# Tuning an antibody against a Nocardioides immunity protein

The target is an immunity protein from a contact-dependent growth inhibition system in Nocardioides. The site is a patch of loops and helices, and the binder is an antibody Fv.

Target sequence: MPTLSEFVAGFLHQDWPDDFATVDDVAREYLALEPHKASTLARDVRTLLDGDHSEDDLRRILEGLGSQYWPPGDGITHREYLQGLLRIAETGGPASRE

Starting antibody: VH: QVQLVESGPGLVQPSQSLSITCTVSGFSLTDYAVHWVRQSPGKGLEWLGVIFGNGYTYYNAAFISRLSITKDNSKSQVFFKMNSLQPNDTAVYYCDRGDPGKSGMDYWGQGTLVTVSA VL: DVLMTQSPLSLPVSLGDQASISCRSSQTVQRSFGINYLEWYLQKPGQSPKLLIYKGSNRAYGVPDRFSGSGSGTDFTLKISRVEAEDLGVYYCFQVYQPNFTFGGGTKLEIK

Co-folded model of the target and the binder:
């Protein structure tokens, strides 16, 4: 999961200020800076989602990658967050804009 | 118009089970979490558990052995079941919507009073 | 469990006064991005609680700007700049930092 690890370590780290309105904006900024990584991010996230992981497993994996984002504080599960991240990575390809 | 409505039995005898149905409208249960909270004179507000859009649940550890939260997305209903009620379980029980974008329980039901006879 | 301690238990005011309500957590409720997983609710007499503030300082939709939340980490304050009759009731803080999610004991805002 090299691209997911890079994203989590660099962008879901506590050093980021409150400039973003949502956690999804963090992912969009990553892909705006690194648009060629959208397909490998999607692959890494899909691999994680397709694994036989519990909610607690996903929490431990993301925390182990350095994530400090807390999805239940936003009313979603870790799996739901990753599903949203996958959708952003799949729509954030070279020509994609919201 | 977002609305949540609790429907419960009112009176329950000791050691019986409590079943409450939360019927929601104006939003999809696949998109929002639903929390359960109760309020009693002795304990104030107590968070009991949550069911997320994907069906995963967290429970308050003090209740996990006797509490089950489930739902039927197609019926827009969340089901609260608690076993082995005692008089100190007398409370108003609420279901509440958790907003995934803003965090917080932004819409609450009117609550249903459950009295456990002494 | 994260223990949430509110003070005062009762806050008598005159209409038009500023009011200030404190909430202290037994451990930090702040996470990444400086986000404080702390909420404020108002329960008016005979009503369900209503969300006022989320993430420490953000006003919920429709909440008047006379309400403000501040603080970080373990110490939080809700301020009402000019108390109106519709503001009377019991105020609760609530943490969504970690399960079990927990409420404070409440602060009753009432007329002198």
């Amino acid at each position: 999961m090299p691209t997911l690890s890079e994203f989590v370590a660099g962008f879901l780290h506590q050093d980021w200020p409150d400039d973003f309105a949502t956690v999804d904006d963090v992912a969009r900024e990553y892909l705006a800076l690194e648009p060629h990584k959208a397909s490998t991010l999607a692959r890494d996230v899909r691999t994680l989602l397709d694994g036989d992981h519990s909610e607690d497993d996903l929490r431990r994996i993301l925390e182990g990658l350095g994530s400090q984002y807390w999805p239940p504080g936003d009313g979603i599960t870790h799996r739901e967050y990753l599903q949203g991240l996958l959708r952003i990575a799949e729509t954030g390809g070279p020509a994609s804009r919201e | 118009q977002v609305q949540l409505v609790e429907s419960g039995p009112g009176l329950v005898q000791p050691s019986q089970s409590l079943s409450i149905t939360c019927t929601v409208s104006g939003f999809s249960l696949t998109d929002y979490a639903v929390h359960w909270v109760r309020q009693s004179p002795g304990k104030g507000l107590e968070w009991l558990g949550v069911i997320f859009g994907n069906g995963y649940t967290y429970y308050n550890a003090a209740f996990i052995s006797r509490l089950s939260i489930t739902k039927d997305n197609s019926k827009s209903q969340v089901f609260f079941k608690m076993n082995s009620l005692q008089p100190n379980d007398t409370a108003v029980y609420y279901c509440d919507r958790g907003d995934p974008g803003k965090s917080g329980m932004d819409y609450w039901g009117q609550g249903t009073l459950v009295t456990v006879s002494a | 469990d994260v223990l949430m301690t509110q003070s005062p238990l009762s806050l008598p005011v005159s209409l038009g006064d500023q009011a200030s309500i404190s909430c202290r957590s037994s451990q930090t409720v702040q996470r990444s991005f400086g986000i404080n997983y702390l909420e404020w609710y108002l329960q008016k007499p005979g009503q369900s609680p209503k969300l006022l503030i989320y993430k420490g300082s953000n006003r919920a939709y429709g909440v008047p700007d006379r309400f403000s939340g501040s603080g970080s980490g373990t110490d939080f304050t809700l301020k009402i700049s000019r108390v109106e009759a519709e503001d009377l009731g019991v105020y609760y803080c609530f943490q969504v930092y970690q399960p079990n999610f927990t409420f404070g004991g409440g602060t009753k805002l009432e007329i002198k």

The site includes W70, P72, G73, D74, G75, I76, T77 and E80, along with E55 and the loop from L12 to W16. Target residues carry no prefix, while H: and L: mark the antibody's heavy and light chains, each numbered sequentially. Every structure and binding outcome here is computed rather than measured.

## Round 1. H:F52I/H:Y56F

In CDR-H2, H:F52 packs against P72, G75, I76 and T77, and H:Y56 against E55 and T77. Does H:F52I/H:Y56F cost us any binding?

Prediction: Yes, a great deal. No reliable pose emerges. The broad ring at H:52, the hydroxyl at H:56, or both may be needed. We keep the starting design.

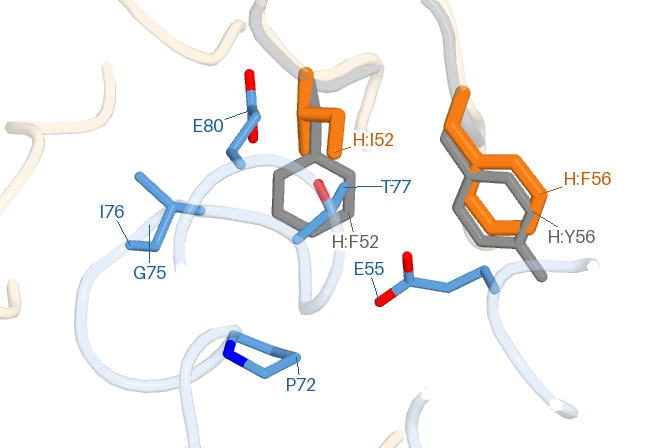
H:F52I/H:Y56F overlaid on the earlier pose near E55, P72 and T77, with old side chains gray, new ones orange and target residues blue. Only one of the repeated predictions is pictured each time, with dashes for its possible hydrogen bonds; the text follows the consensus of the predictions, so the two can differ.

## Round 2. H:G53R/L:Y37W

The backbone of H:G53 hydrogen-bonds to E80, and L:Y37, in CDR-L1, rests against W70 and G73. Which label fits this pair of changes: beneficial, detrimental or neutral?

Prediction: Detrimental. The antibody cannot be placed with confidence. Both replacements are larger, so either may crowd the interface. Neither is kept.

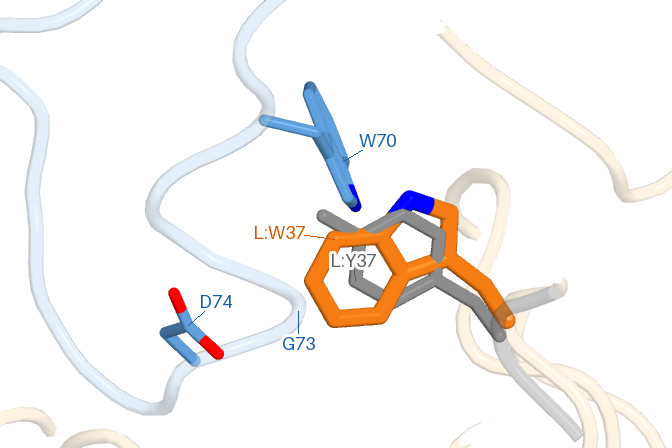
L:Y37W beside W70, G73 and D74.

## Round 3. L:R31M/L:F101M

L:R31, in CDR-L1, lies against W70, while L:F101, in CDR-L3, only grazes P72. Do methionines here strengthen or weaken the complex?

Prediction: They weaken it, leaving the pose uncertain. Methionine lacks the flat groups of arginine and phenylalanine, which may suit this tryptophan and proline patch. The pair is dropped.

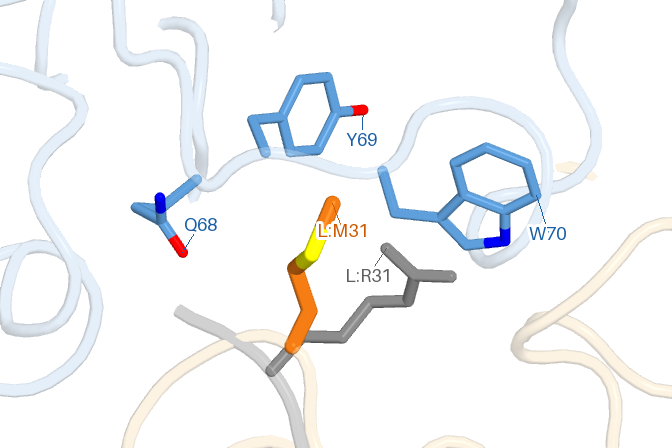
L:R31M beside Q68, Y69 and W70.

## Round 4. H:P100W/L:Y97S

H:P100, in CDR-H3, brushes D74 and I76, and L:Y97, in CDR-L3, hydrogen-bonds to W70 through its backbone. Is H:P100W/L:Y97S better, worse or the same as the best design so far?

Prediction: About the same. H:W100 packs against I76 and R97, and L:S97 retains the backbone bond. The tyrosine ring seems dispensable, unless the two effects cancel. We stay with the starting design.

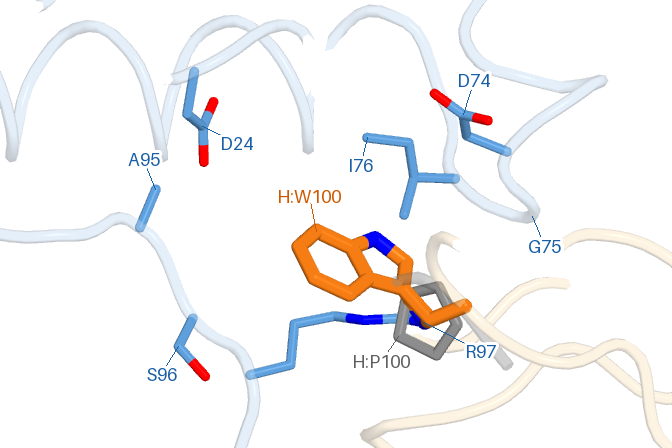
H:P100W near D74, I76 and R97.

## Round 5. H:D99E/H:P100A

In CDR-H3, H:D99 makes only faint contact with D74, and H:P100 with D74 and I76. Do we give up any binding with H:D99E/H:P100A?

Prediction: No, binding holds about level. Both new residues remain marginal, which probably explains the result. L:S32 gains a hydrogen bond to Q68, while H:S103 loses its bond to G73. Neither change is adopted.

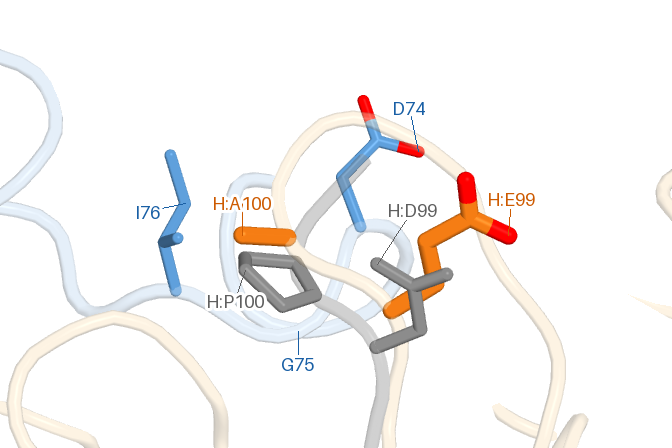
H:D99E/H:P100A near D74, G75 and I76.

## Round 6. H:S103G/L:F33I

H:S103, in CDR-H3, hydrogen-bonds to the G73 backbone, and L:F33, in CDR-L1, packs against L12 and W16. Would you label H:S103G/L:F33I beneficial, detrimental or neutral?

Prediction: Beneficial. H:G103 gives up the hydrogen bond, L:I33 packs against H13 instead, and L:V96 gains packing with G73. Smaller side chains may let the loops settle more snugly, though neither change can be credited alone. Both carry forward.

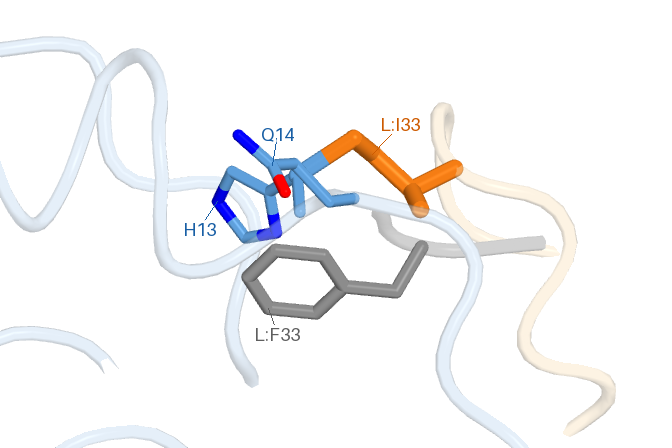
L:F33I near H13 and Q14, with the two designs superimposed.

## Round 7. H:D99Q

H:D99 now skims D74 and G75. Does H:D99Q make the complex stronger or weaker?

Prediction: Stronger. Glutamine hardly touches the target either, but H:A33 gains packing with G75, H:N54 with T77, and H:G101 forms a backbone hydrogen bond with V23. Removing a negative charge near D74 plausibly helps, which fits the lack of gain with glutamate in round 5. H:Q99 joins the best design so far.

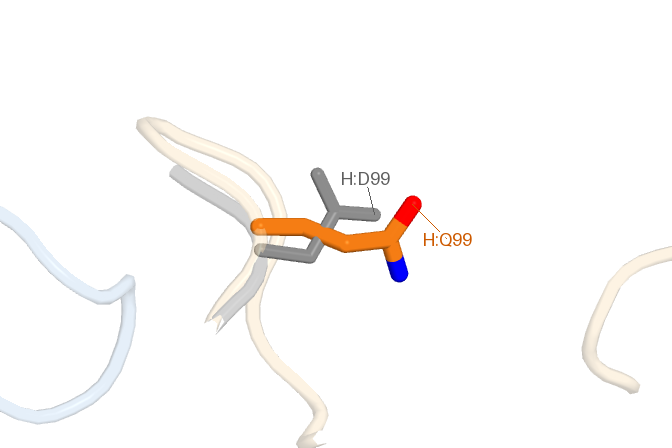
H:D99Q, with no target residue close enough to be drawn.

## Round 8. H:P100R

H:P100 lightly touches D74, G75 and I76. Compared with the best design so far, is H:P100R better, worse or the same?

Prediction: Much the same. Arginine packs against I76 but approaches the similarly charged R87. The bonds from H:G101 to V23 and from L:Y37 to the W70 backbone disappear, so gains and losses may balance. Proline stays.

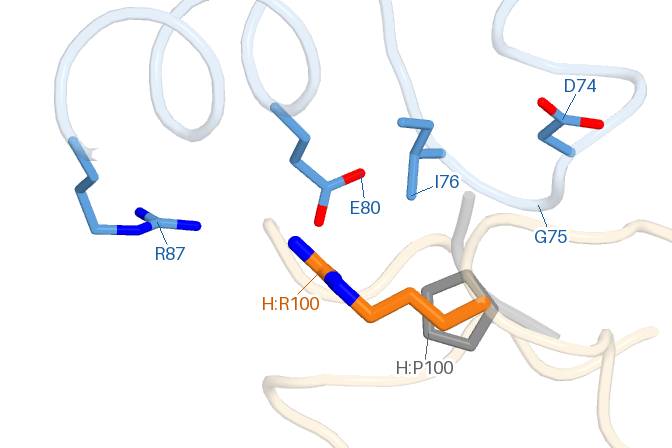
H:P100R near D74, I76 and R87.

## Round 9. H:N54D/H:Y56E

H:N54, in CDR-H2, packs against T77 and E80, hydrogen-bonding to T77 and, through its backbone, to E80. H:Y56 leans on E55 and T77. Is there a binding cost to H:N54D/H:Y56E?

Prediction: Yes, a large one, and no dependable pose remains. The pair removes an aromatic ring and adds negative charge near E55 and E80, and either could be responsible. It is discarded.

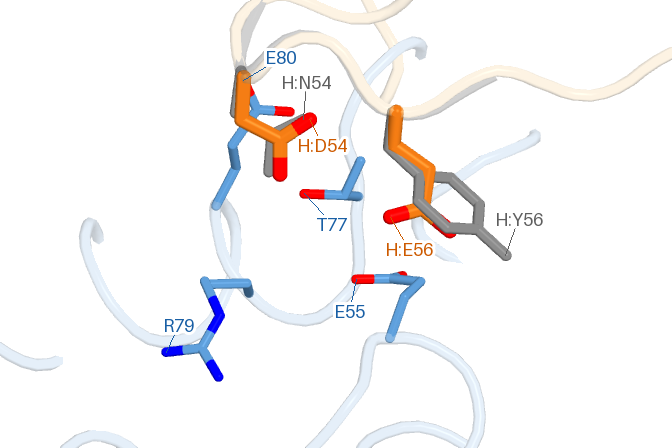
H:N54D/H:Y56E overlaid on the earlier pose near E55, T77 and E80.

## Round 10. H:N54D/H:P100R

H:N54 still holds T77 and E80, and H:P100 still brushes D74, G75 and I76. Is this combination beneficial, detrimental or neutral?

Prediction: Beneficial. H:D54 preserves asparagine's contacts despite the like charges of E55 and E80, and H:R100 packs against I76. Farther away, L:S32 hydrogen-bonds to the H13 backbone, and L:I33 gains packing and a backbone bond with W16. A few contacts go, including H:A33's packing with G75.

H:P100R alone made little difference, so the predicted gain seems to need H:D54, although its own contacts do not explain why. This also makes H:Y56E the likelier culprit in round 9. Both H:N54D and H:P100R carry forward.

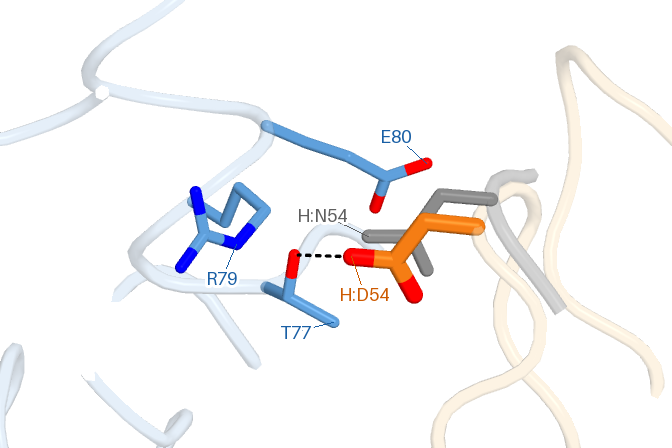
H:N54D beside T77, R79 and E80.

## Round 11. L:Y37G/L:P99T

L:Y37 packs against W70 and G73, and L:P99, in CDR-L3, also rests on W70. Does L:Y37G/L:P99T strengthen or weaken the complex?

Prediction: It weakens it greatly. Glycine makes no stable contact, threonine scarcely reaches W70, and the CDR-L1 bonds to H13 and W16 vanish. Stripping away the rings around W70 probably loosens the light chain's hold. The originals stay.

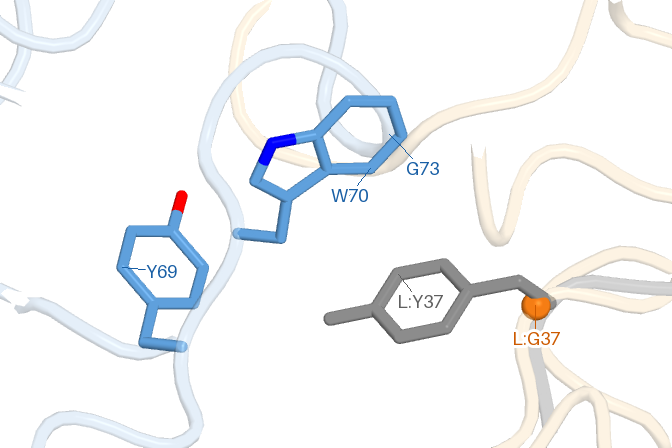
L:Y37G near Y69, W70 and G73.

## Round 12. H:A33L/H:G101Y

H:A33, in CDR-H1, just reaches G75, and H:G101, in CDR-H3, shares a backbone hydrogen bond with D74. Is H:A33L/H:G101Y better, worse or the same as the best design so far?

Prediction: Far worse, with no trustworthy pose. Either larger side chain may obstruct the close approach to D74 and G75, and tyrosine may also disfavor a backbone shape that glycine allows. Neither is retained.

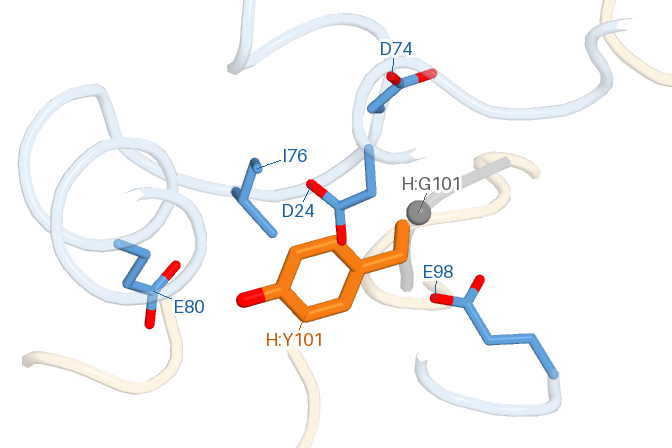
H:G101Y near D74, I76 and E80.

## Round 13. H:Y58W

H:Y58, in CDR-H2, packs against P72. Does H:Y58W cost us anything in binding?

Prediction: Yes, binding drops. Tryptophan contacts W70 as well as P72, and L:I35 gains packing with P17. However, CDR-L1 loses its bonds to H13 and W16 and its packing with Y69. The larger ring may nudge the whole antibody out of position. Tyrosine stays.

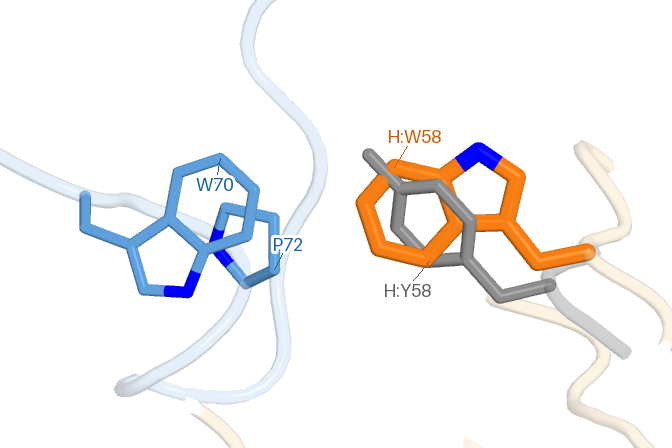
H:Y58W beside W70 and P72.

## Round 14. L:P99M

L:P99 sits against W70. Choose a label for L:P99M: beneficial, detrimental or neutral?

Prediction: Detrimental. Methionine finds no lasting contact, H:Y58 leaves P72, and CDR-L1 trades its bonds to H13 and W16 for bonds to Q68 and Q14. Proline's compact, rigid ring probably both shapes the loop and supports W70, consistent with round 11. We keep proline.

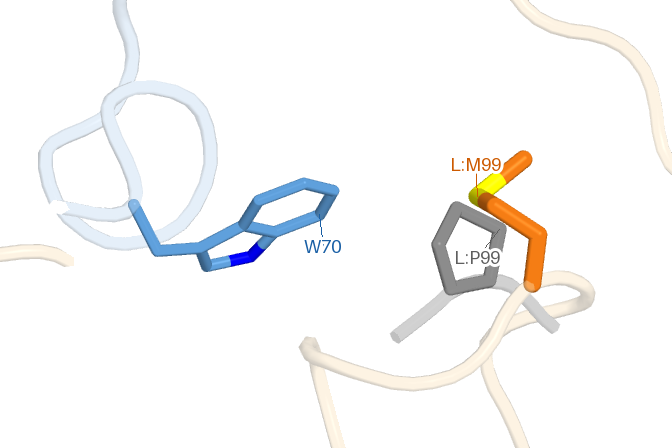
L:P99M near W70.

## Round 15. L:Y97L

The backbone of L:Y97 hydrogen-bonds to W70. Will L:Y97L strengthen the complex or weaken it?

Prediction: Weaken it. Leucine packs against W70 and L:R31 gains a salt bridge with E63, but the backbone bond is gone. Serine kept that bond in round 4 with no overall loss, suggesting that it matters more than hydrophobic contact here. The change is set aside.

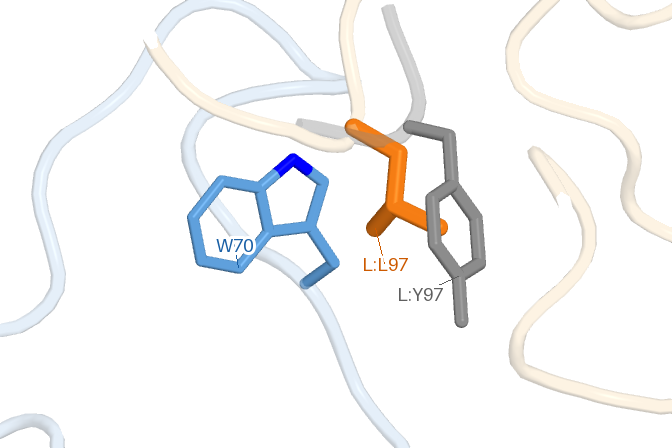
L:Y97L beside W70.

## Round 16. H:G53N/L:Y97N

H:G53 now only grazes E80, while L:Y97 makes its backbone bond to W70. Is H:G53N/L:Y97N better, worse or the same as the best design so far?

Prediction: Much worse, and the pose is unresolved. As in round 2, a side chain at H:53 may not fit, but L:Y97N could also disturb the bond to W70. Neither is kept.

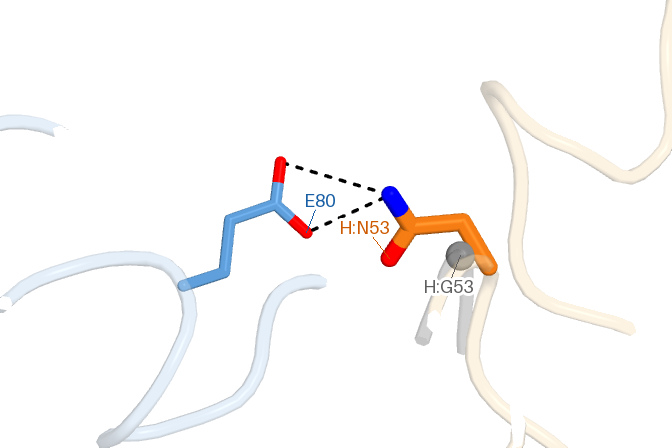
H:G53N near E80.

## The final design

The overall best comes from round 10 and carries H:N54D/H:D99Q/H:P100R/H:S103G/L:F33I. It is predicted to bind far better than the starting antibody, with a confidently modelled interface.

Final antibody: VH: QVQLVESGPGLVQPSQSLSITCTVSGFSLTDYAVHWVRQSPGKGLEWLGVIFGDGYTYYNAAFISRLSITKDNSKSQVFFKMNSLQPNDTAVYYCDRGQRGKGGMDYWGQGTLVTVSA VL: DVLMTQSPLSLPVSLGDQASISCRSSQTVQRSIGINYLEWYLQKPGQSPKLLIYKGSNRAYGVPDRFSGSGSGTDFTLKISRVEAEDLGVYYCFQVYQPNFTFGGGTKLEIK

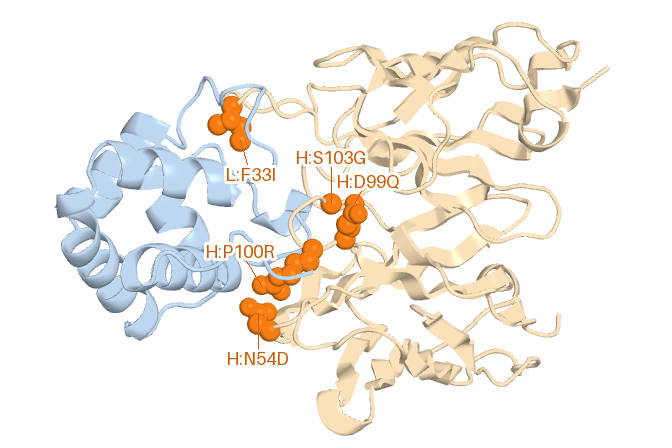
The whole final complex, target pale blue and antibody pale orange, with side chains that differ from the start as orange spheres.

## What this target wants

The predictions favor a close-fitting pocket around W70, formed by L:R31, the rings of L:Y37, L:P99 and L:F101, and backbone hydrogen bonds from L:V96 and L:Y97. Beside it, L:S32, L:I33 and L:I35 hold the H13 to W16 loop, and the bonds to H13 and W16 disappear in several variants predicted to be weaker.

On the heavy chain, the predictions favor the aromatic H:F52, H:Y56 and H:Y58 across P72, T77 and E55, with a short polar residue at H:54 bonding to T77. Near D74, they favor neutral glutamine at H:99 and retain the L:K55 salt bridge. H:100 accepts varied side chains, with arginine packing against I76 in the final design.

The models argue against enlarging H:Y58, replacing L:P99 or sacrificing the backbone bond at L:97. Added bulk at H:A33, H:G53, H:G101 or L:Y37 and an acid at H:56 also look unfavorable, though those changes appear only in pairs.